# Side-chain choices in a minibinder for a TIGR03067 protein

The target is a TIGR03067 domain-containing protein from a Planctomycetaceae bacterium: MRVCTLVVMATVLMGAADGLPEDDRDRIQDTWVTISFEVNGRGAPPEAVKDIRTIFKDTDYVQKKGDEILEEGTFTLDPDKKPRQIDFTIGKGQDQGKDQFGIYELDGDTLKICVAAPGAEVRPTEFKTGPESQTVLVVMKRVKP

The starting design is a 69-residue minibinder: MKKKYEKRFRLYFGPEYPSQELNENMPDLTDDEKEIVLFFLFFLPEDATDEQIEEAIAEAREYIEKRKQ

Backbone model:
Amino acid sequence: MRVCTLVVMATVLMGAADGLPEDDRDRIQDTWVTISFEVNGRGAPPEAVKDIRTIFKDTDYVQKKGDEILEEGTFTLDPDKKPRQIDFTIGKGQDQGKDQFGIYELDGDTLKICVAAPGAEVRPTEFKTGPESQTVLVVMKRVKP
Amino acid sequence: MKKKYEKRFRLYFGPEYPSQELNENMPDLTDDEKEIVLFFLFFLPEDATDEQIEEAIAEAREYIEKRKQ
């Protein structure tokens, strides 16, 4: 004898997929290879960053050099701000337990992030660094399958 | 040795020259060249071994030398 379970579905949640292609939280989900790295107005040699990758998955990030984990933690985006905002909470690494506040620009397969120093309670307002900015500017490309 | 080059992770958030350890251990390098070494050391894990640190320094020196040619 079957039990008929009457689950009245609330009919209205038709908008499960609203069709907007620009959701940054979905588009950031990938592996990104570092193209350039700049801190306090000083750029890293390409050879120093050639195998640095950042993986965003769900709300987690992992930064690696080759197979070695350098840092990991969580991130959040606020794409409604100008510039759009990204926050990191460092879970493992040199600055474990600290937040980094930043801005980002996601344009196709290019991700640009500018962040203040870990533990600083300020956010950059521009995608540049200078000698005393205490900021990092990273440009990354999406790794293609 | 975790204490060796311990400031490598934080020098980039200050406006100052490379650490005292770089000055003492690499007196043959200019300040700009020491900064290059810091970039190679920056991207090591927190628990990097002495061998990994020495390899990164060797990579940096090779890069520096190629730039002089």

The site includes a nonpolar patch formed by target Phe37, Val39, Pro45, Ala48, Val49, Ile52 and Leu70. The binder's third helix covers it with Phe39, Phe40, Phe42 and Phe43, while its first helix rests Tyr12 on target Val39 and Phe13 on target Ala117, Gln134 and Val136. The target also offers polar groups, including Arg42, Gln63, Glu68, Glu71, Gln94, Asp95 and Gln100.

Every structure here, like every gain, loss or unchanged result, is computed rather than measured. Each mutant is made from the best design so far, called the template, and compared with it. Substitutions carry forward only when a mutant becomes the template.

## The aromatic faces of helices 1 and 3

I'd call Phe9 to Met with Phe43 to Leu a loser for predicted binding. In helix 3, Leu43 keeps target Phe37, Val49 and Ile52 and picks up Ala48, but no longer reaches Leu70. In helix 1, Met9 gives up only a glancing contact with target Gln94. Leucine may be too small to span the patch that the ring covers.

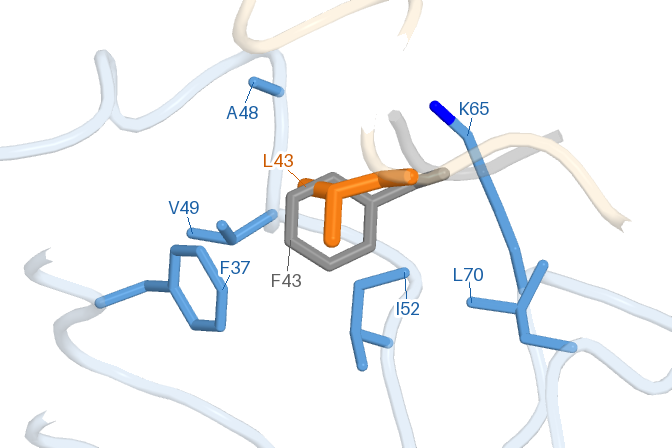
Phe43 to Leu, with the old side chain in gray, the new one in orange, and target residues including Phe37, Val49, Ile52 and Leu70 in blue. These views use one predicted model apiece and draw its polar contacts as dashes; only those that persist from model to model count as bonds in the text.

Judged against the template, Phe9 to Met with Glu21 to Val confers essentially no change in predicted binding. Position 21, in helix 2, has no lasting target contact with either side chain, and Met9 again has none. Since methionine is tolerated here, Leu43 is the likelier cause of the previous loss.

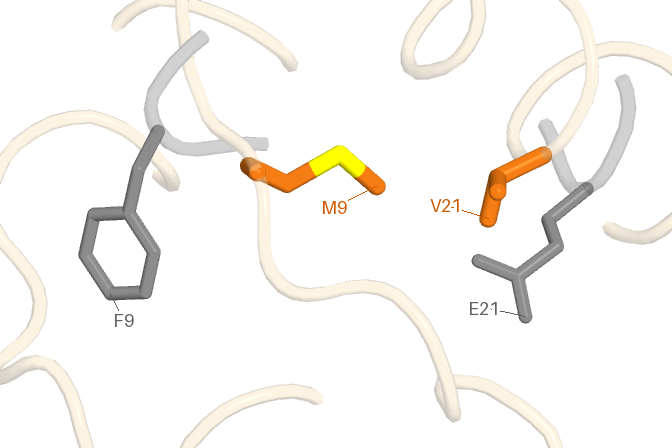
Phe9 to Met and Glu21 to Val, with the old binder laid onto the new pose and no target residue close enough to draw.

For the mutant combining Tyr12 to Phe and Phe39 to Tyr, predicted binding grows stronger. Phe12 still rests on target Val39, though its backbone hydrogen bond to Asn40 goes. Tyr39 keeps most of the old ring's packing and adds hydrogen bonds to the backbone of target Val39 and Arg42. Elsewhere, binder Arg8 engages target Gln63 and Glu71, and binder Phe9 meets target Gln100. Neither substitution can be credited alone, and both enter the new template.

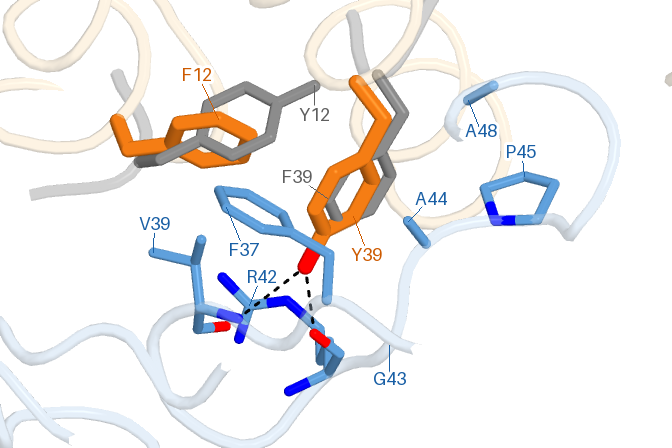
Phe39 to Tyr and Tyr12 to Phe, with target residues including Phe37, Val39, Arg42 and Pro45.

## The loop at Arg8

Here Arg8 to Leu with Leu44 to Gln sharply lowers predicted binding. Arg8 donates a hydrogen bond to target Gln63 and forms a salt bridge with Glu71, and leucine can do neither. Neighbouring binder Phe9 also leaves target Gln100, Pro118 and Val136. Loop position 44 only grazes the target before and after, so the missing arginine is the more plausible cause.

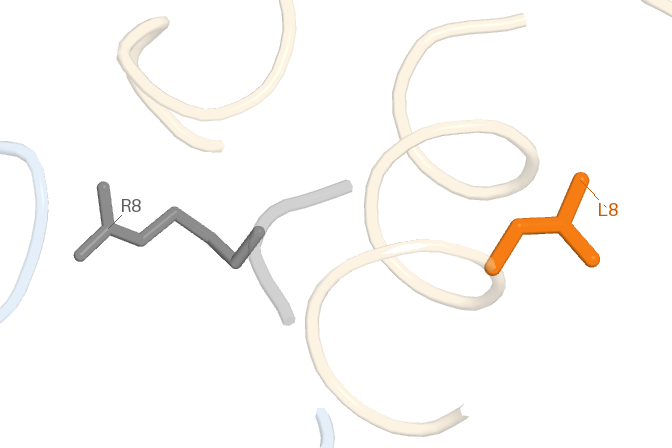
Arg8 to Leu, with the old binder laid onto the new pose and no target residue within drawing range.

I'd call Arg8 to Tyr with Glu35 to Thr a heavy loser for modelled binding. Tyr8 has a hydroxyl but no positive charge, and finds no stable partner. In helix 3, Thr35 still touches target Arg42 but cannot replace the glutamate's salt bridge. Either broken charge pair could contribute.

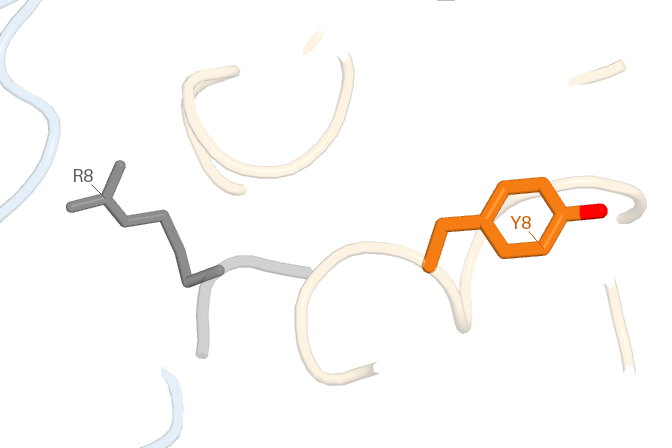
Arg8 to Tyr, with the old binder superposed on the new pose and no target residue near enough to show.

Judged against the template, Arg8 to Tyr with Phe9 to Leu confers greatly diminished predicted binding. The arginine's polar contacts vanish again, and Leu9 does not take over the ring's place on target Gln100, Pro118 and Val136. Binder Arg10 and Glu46 also lose hydrogen bonds to the backbone of target Gln94, suggesting that this whole edge loosens.

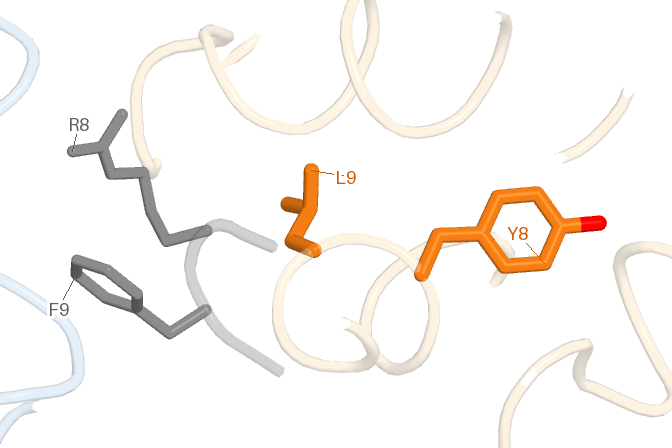
Phe9 to Leu and Arg8 to Tyr, with the old binder laid onto the new pose and no target residue close enough to draw.

## From the end of helix 3 into helix 4

For Glu46 to Leu with Gln52 to Asn, computed binding strength shrinks greatly. Loop residue Glu46 lies against target Gly93 and Gln94 and hydrogen-bonds to the latter's backbone, whereas leucine keeps only Gly93. In helix 4, Gln52 hydrogen-bonds to target Glu68. Asparagine loses that bond, perhaps because its amide sits one carbon closer to the backbone.

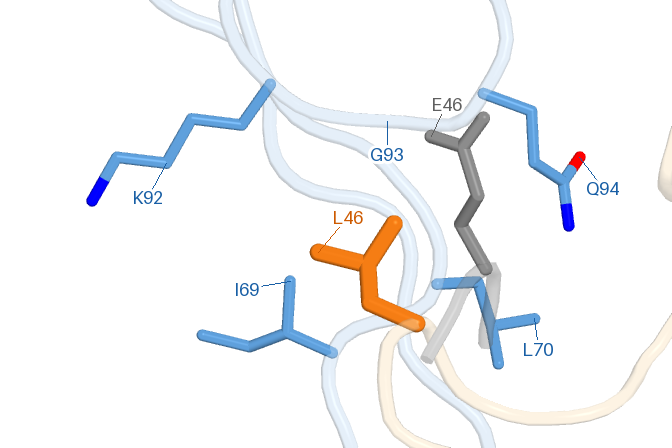
Glu46 to Leu, with target Ile69, Leu70, Lys92, Gly93 and Gln94.

Here Tyr17 to Glu with Gln52 to Tyr lowers predicted binding steeply. Loop position 17 loses its faint contact with target Arg42. Bulky Tyr52 merely brushes target Lys65 and Glu68, without the glutamine's hydrogen bond. Binder Phe9 and Arg10 lose contacts too, so the cost may extend beyond the substituted positions.

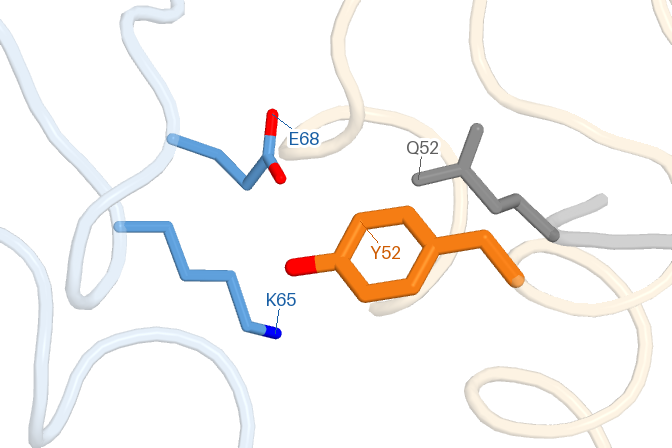
Gln52 to Tyr, with target Lys65 and Glu68.

I'd call Phe43 to Tyr with Glu46 to Thr a loser by a wide margin in predicted binding. Tyr43 keeps most of the nonpolar patch, exchanging target Ala48 for Gln63, but brings a hydroxyl that gains no hydrogen bond to the target. Thr46 stays against target Gly93 and Gln94 without the backbone hydrogen bond. Both the unpaired hydroxyl and the lost bond are plausible costs.

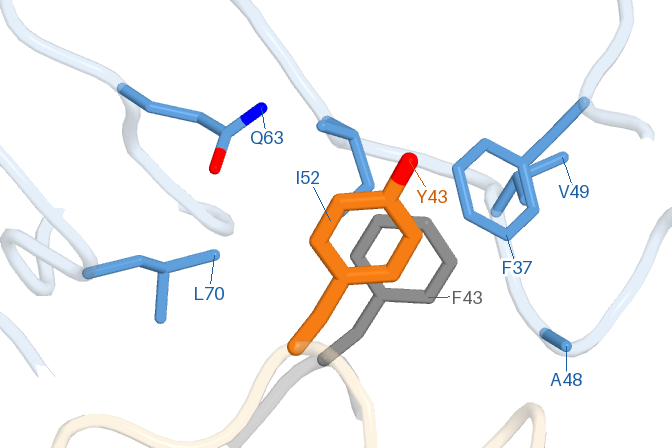
Phe43 to Tyr, with target residues including Phe37, Ile52, Gln63 and Leu70.

## Helix 1, helix 3 and their flanking loops

Judged against the template, Phe13 to Lys with Phe43 to Leu confers much weaker predicted binding. The mutant cannot be placed reliably on the target, so its contacts are unknown. In the template, Phe13 covers target Val39, Ala117, Gln134 and Val136. A charged lysine probably suits that largely nonpolar surface poorly, although the ring at 43 is removed at the same time.

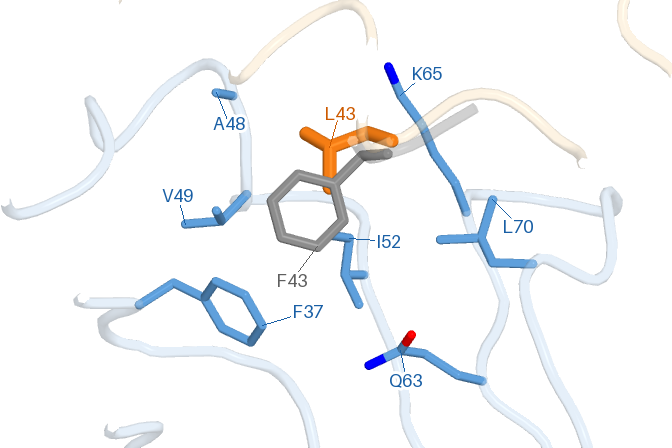
Phe43 to Leu, with target residues including Phe37, Ala48, Ile52 and Leu70.

For Lys7 to Ile with Arg10 to Tyr, expected binding strength falls sharply. Position 7 skims target Gln94 with either side chain. Arg10, however, hydrogen-bonds to target Gln94 and forms a salt bridge with Asp95, while Tyr10 holds no lasting contact. The arginine seems useful despite lying near the like charge of target Lys98.

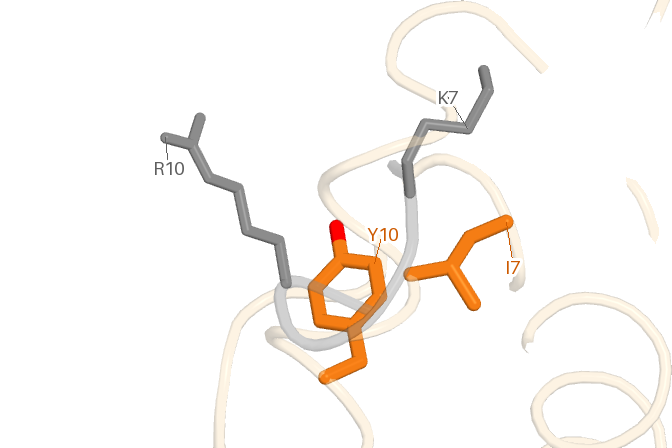
Arg10 to Tyr and Lys7 to Ile, with the old binder laid onto the new pose and no target residue within drawing range.

Here Glu6 to Val with Tyr17 to Phe greatly lowers modelled binding. Both are loop positions: residue 6 grazes target Gln94 before and after, and residue 17 loses a light touch on target Arg42. Binder Arg10 and Glu46 lose their bonds to the backbone of target Gln94, but the substituted residues' own contacts do not explain so large a drop.

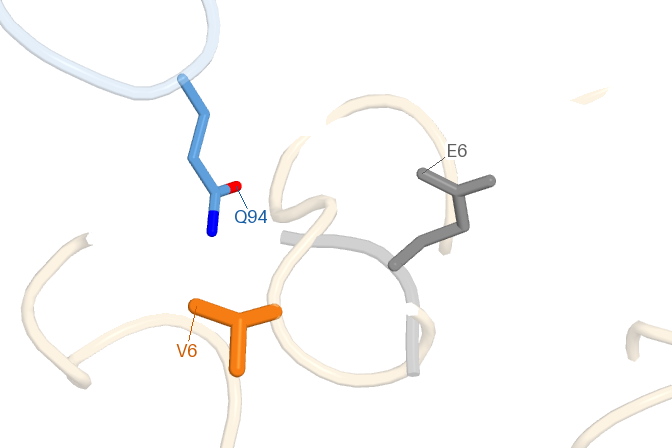
Glu6 to Val beside target Gln94, with the old binder laid onto the new pose.

I'd call Tyr39 to Leu with Phe43 to Leu a severe loser for predicted binding. No trustworthy bound arrangement emerges. In the template these rings, a helical turn apart, flank target Phe37 and cover much of the nonpolar patch. Leucines are hydrophobic too, but probably cannot fill the same space.

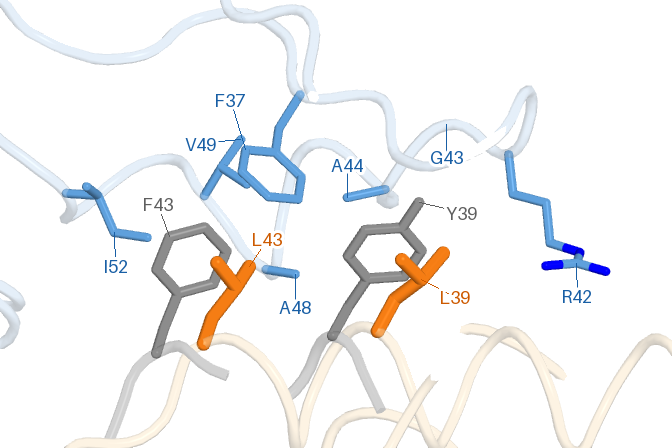
Tyr39 to Leu and Phe43 to Leu, with target residues including Phe37, Arg42, Val49 and Ile52.

Judged against the template, Glu46 to Gln with Gln52 to Ala confers far weaker computed binding. Gln46 keeps the packing on target Gly93 and Gln94 but loses the charge and the backbone hydrogen bond. Ala52 has no amide to offer target Glu68, and binder Arg8 also lets go of target Gln63 and Glu71. Preserving shape at 46 is apparently not enough when both polar links are missing.

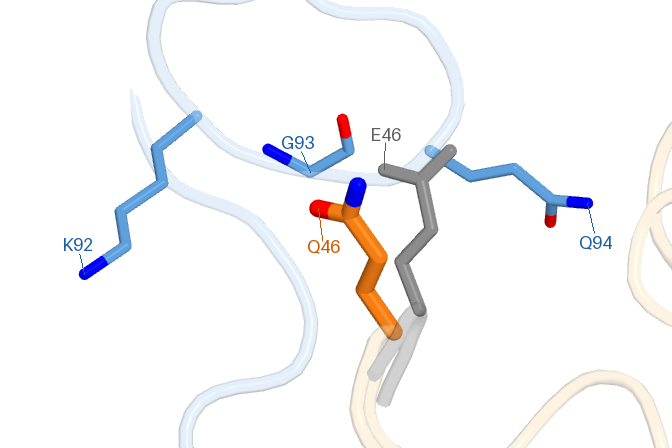
Glu46 to Gln, with target Lys92, Gly93 and Gln94.

For Phe9 to Tyr with Tyr39 to Phe, predicted binding strength grows. Tyr9 stays on target Gln100 and Pro118, leaves Val136, and hydrogen-bonds to Glu71 and Gln100, partners well suited to a hydroxyl. Phe39 gives up its hydrogen bonds to the target backbone but remains well packed, and binder Lys7 gains a backbone hydrogen bond to target Gln94. The new bonds at 9 are a likely, though not isolated, explanation. This mutant becomes the template.

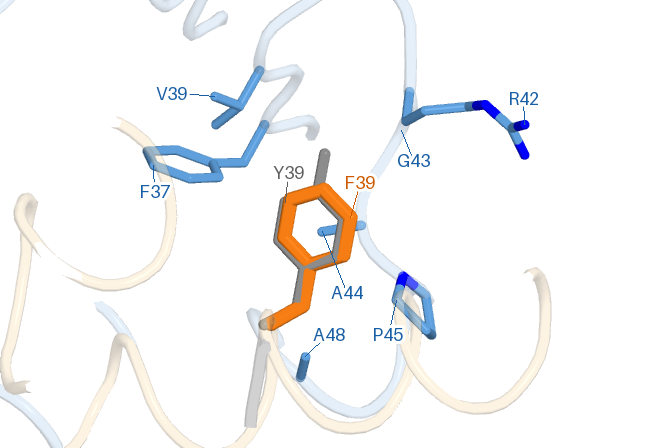
Tyr39 to Phe, with target residues including Phe37, Val39, Arg42 and Pro45.

## Around target Phe37 and Val39

Here Phe13 to Gly with Phe43 to Leu lowers predicted binding drastically. Phe13 lies across target Val39, Ala117, Gln134, Thr135 and Val136, whereas glycine hardly reaches the surface and may also destabilize helix 1. Leu43 again misses target Leu70. Polar contacts from binder Lys7 and Arg8 disappear as well.

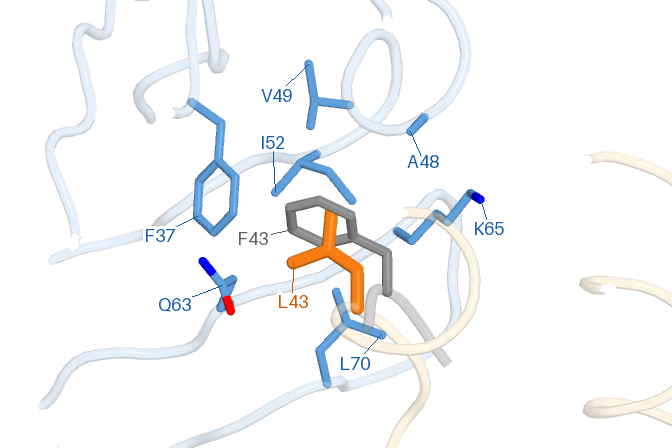
Phe43 to Leu, with target residues including Phe37, Val49, Ile52 and Leu70.

I'd call Phe12 to Ile with Gln20 to Glu a big loser for modelled binding. Ile12 retains target Val39 and even adds backbone hydrogen bonds to Asn40 and Arg42, while position 20, in helix 2, has no stable target contact either way. These local contacts do not explain the loss. Binder Lys7 and Arg8 lose their polar links, so an indirect shift around helix 1 is possible.

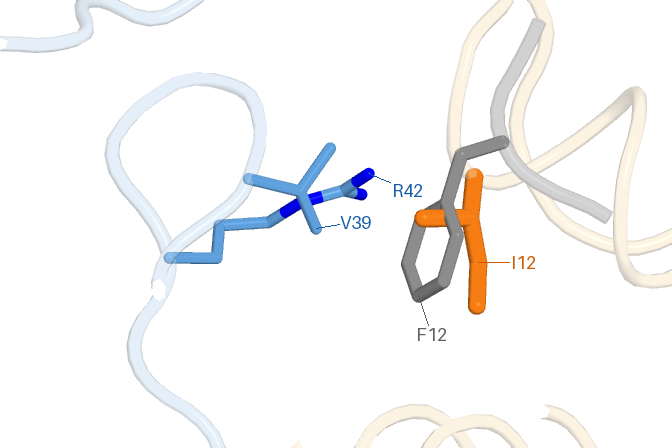
Phe12 to Ile, with target Val39 and Arg42.

Judged against the template, Phe43 to Leu with Glu46 to Asp confers greatly reduced predicted binding. Asp46 preserves the charge and the bond to the backbone of target Gln94, and also bonds to its side chain. Leu43 loses both target Phe37 and Leu70, making it the likelier cause, though binder Lys7 and Asp32 also lose their links to target Gln94 and Arg42, respectively.

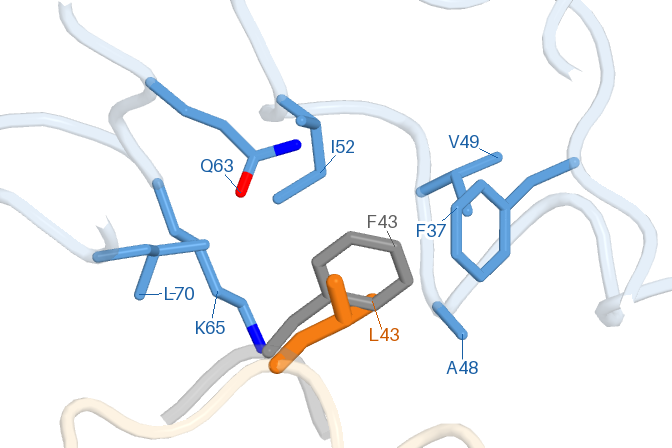
Phe43 to Leu, with target residues including Phe37, Ala48, Val49 and Leu70.

## The interface as a whole

The best design is the template produced by Phe9 to Tyr with Tyr39 to Phe: MKKKYEKRYRLFFGPEYPSQELNENMPDLTDDEKEIVLFFLFFLPEDATDEQIEEAIAEAREYIEKRKQ

Because position 39 returns to phenylalanine, it differs from the start only by Phe9 to Tyr and Tyr12 to Phe. Together these give far better predicted binding, with a confidently modelled interface.

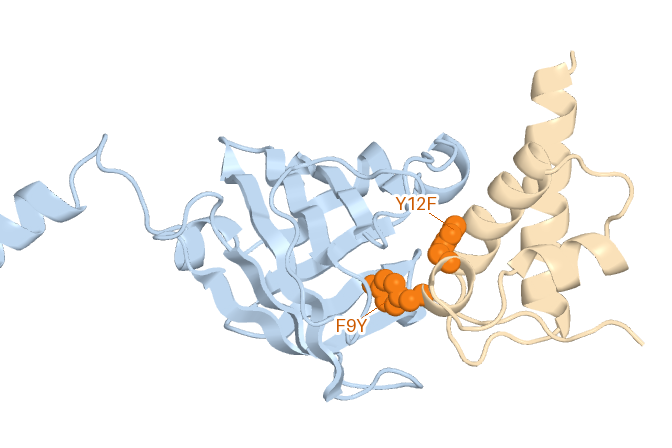
The final complex, with the target in pale blue, the binder in pale orange, and the changed side chains Tyr9 and Phe12 as orange spheres.

The predictions favor an aromatic core on the binder: Phe43 spanning target Phe37 and Leu70, phenylalanine or tyrosine at 39, Phe12 on target Val39, and Phe13 over target Ala117 and Val136. Binder Phe40 and Phe42 add packing but are untested.

Around that core, they favor matched polar groups. Binder Arg8 pairs with target Gln63 and Glu71, Tyr9 with target Glu71 and Gln100, and Arg10 with target Asp95. Acidic side chains at binder 35 and 46 meet target Arg42 and the Gln94 backbone, respectively, and binder Gln52 reaches target Glu68.

They disfavor mutants that replace core rings with nonaromatic residues, remove either arginine, or break the polar links at 46 and 52. Since substitutions always come in pairs here, each single-position preference remains an inference.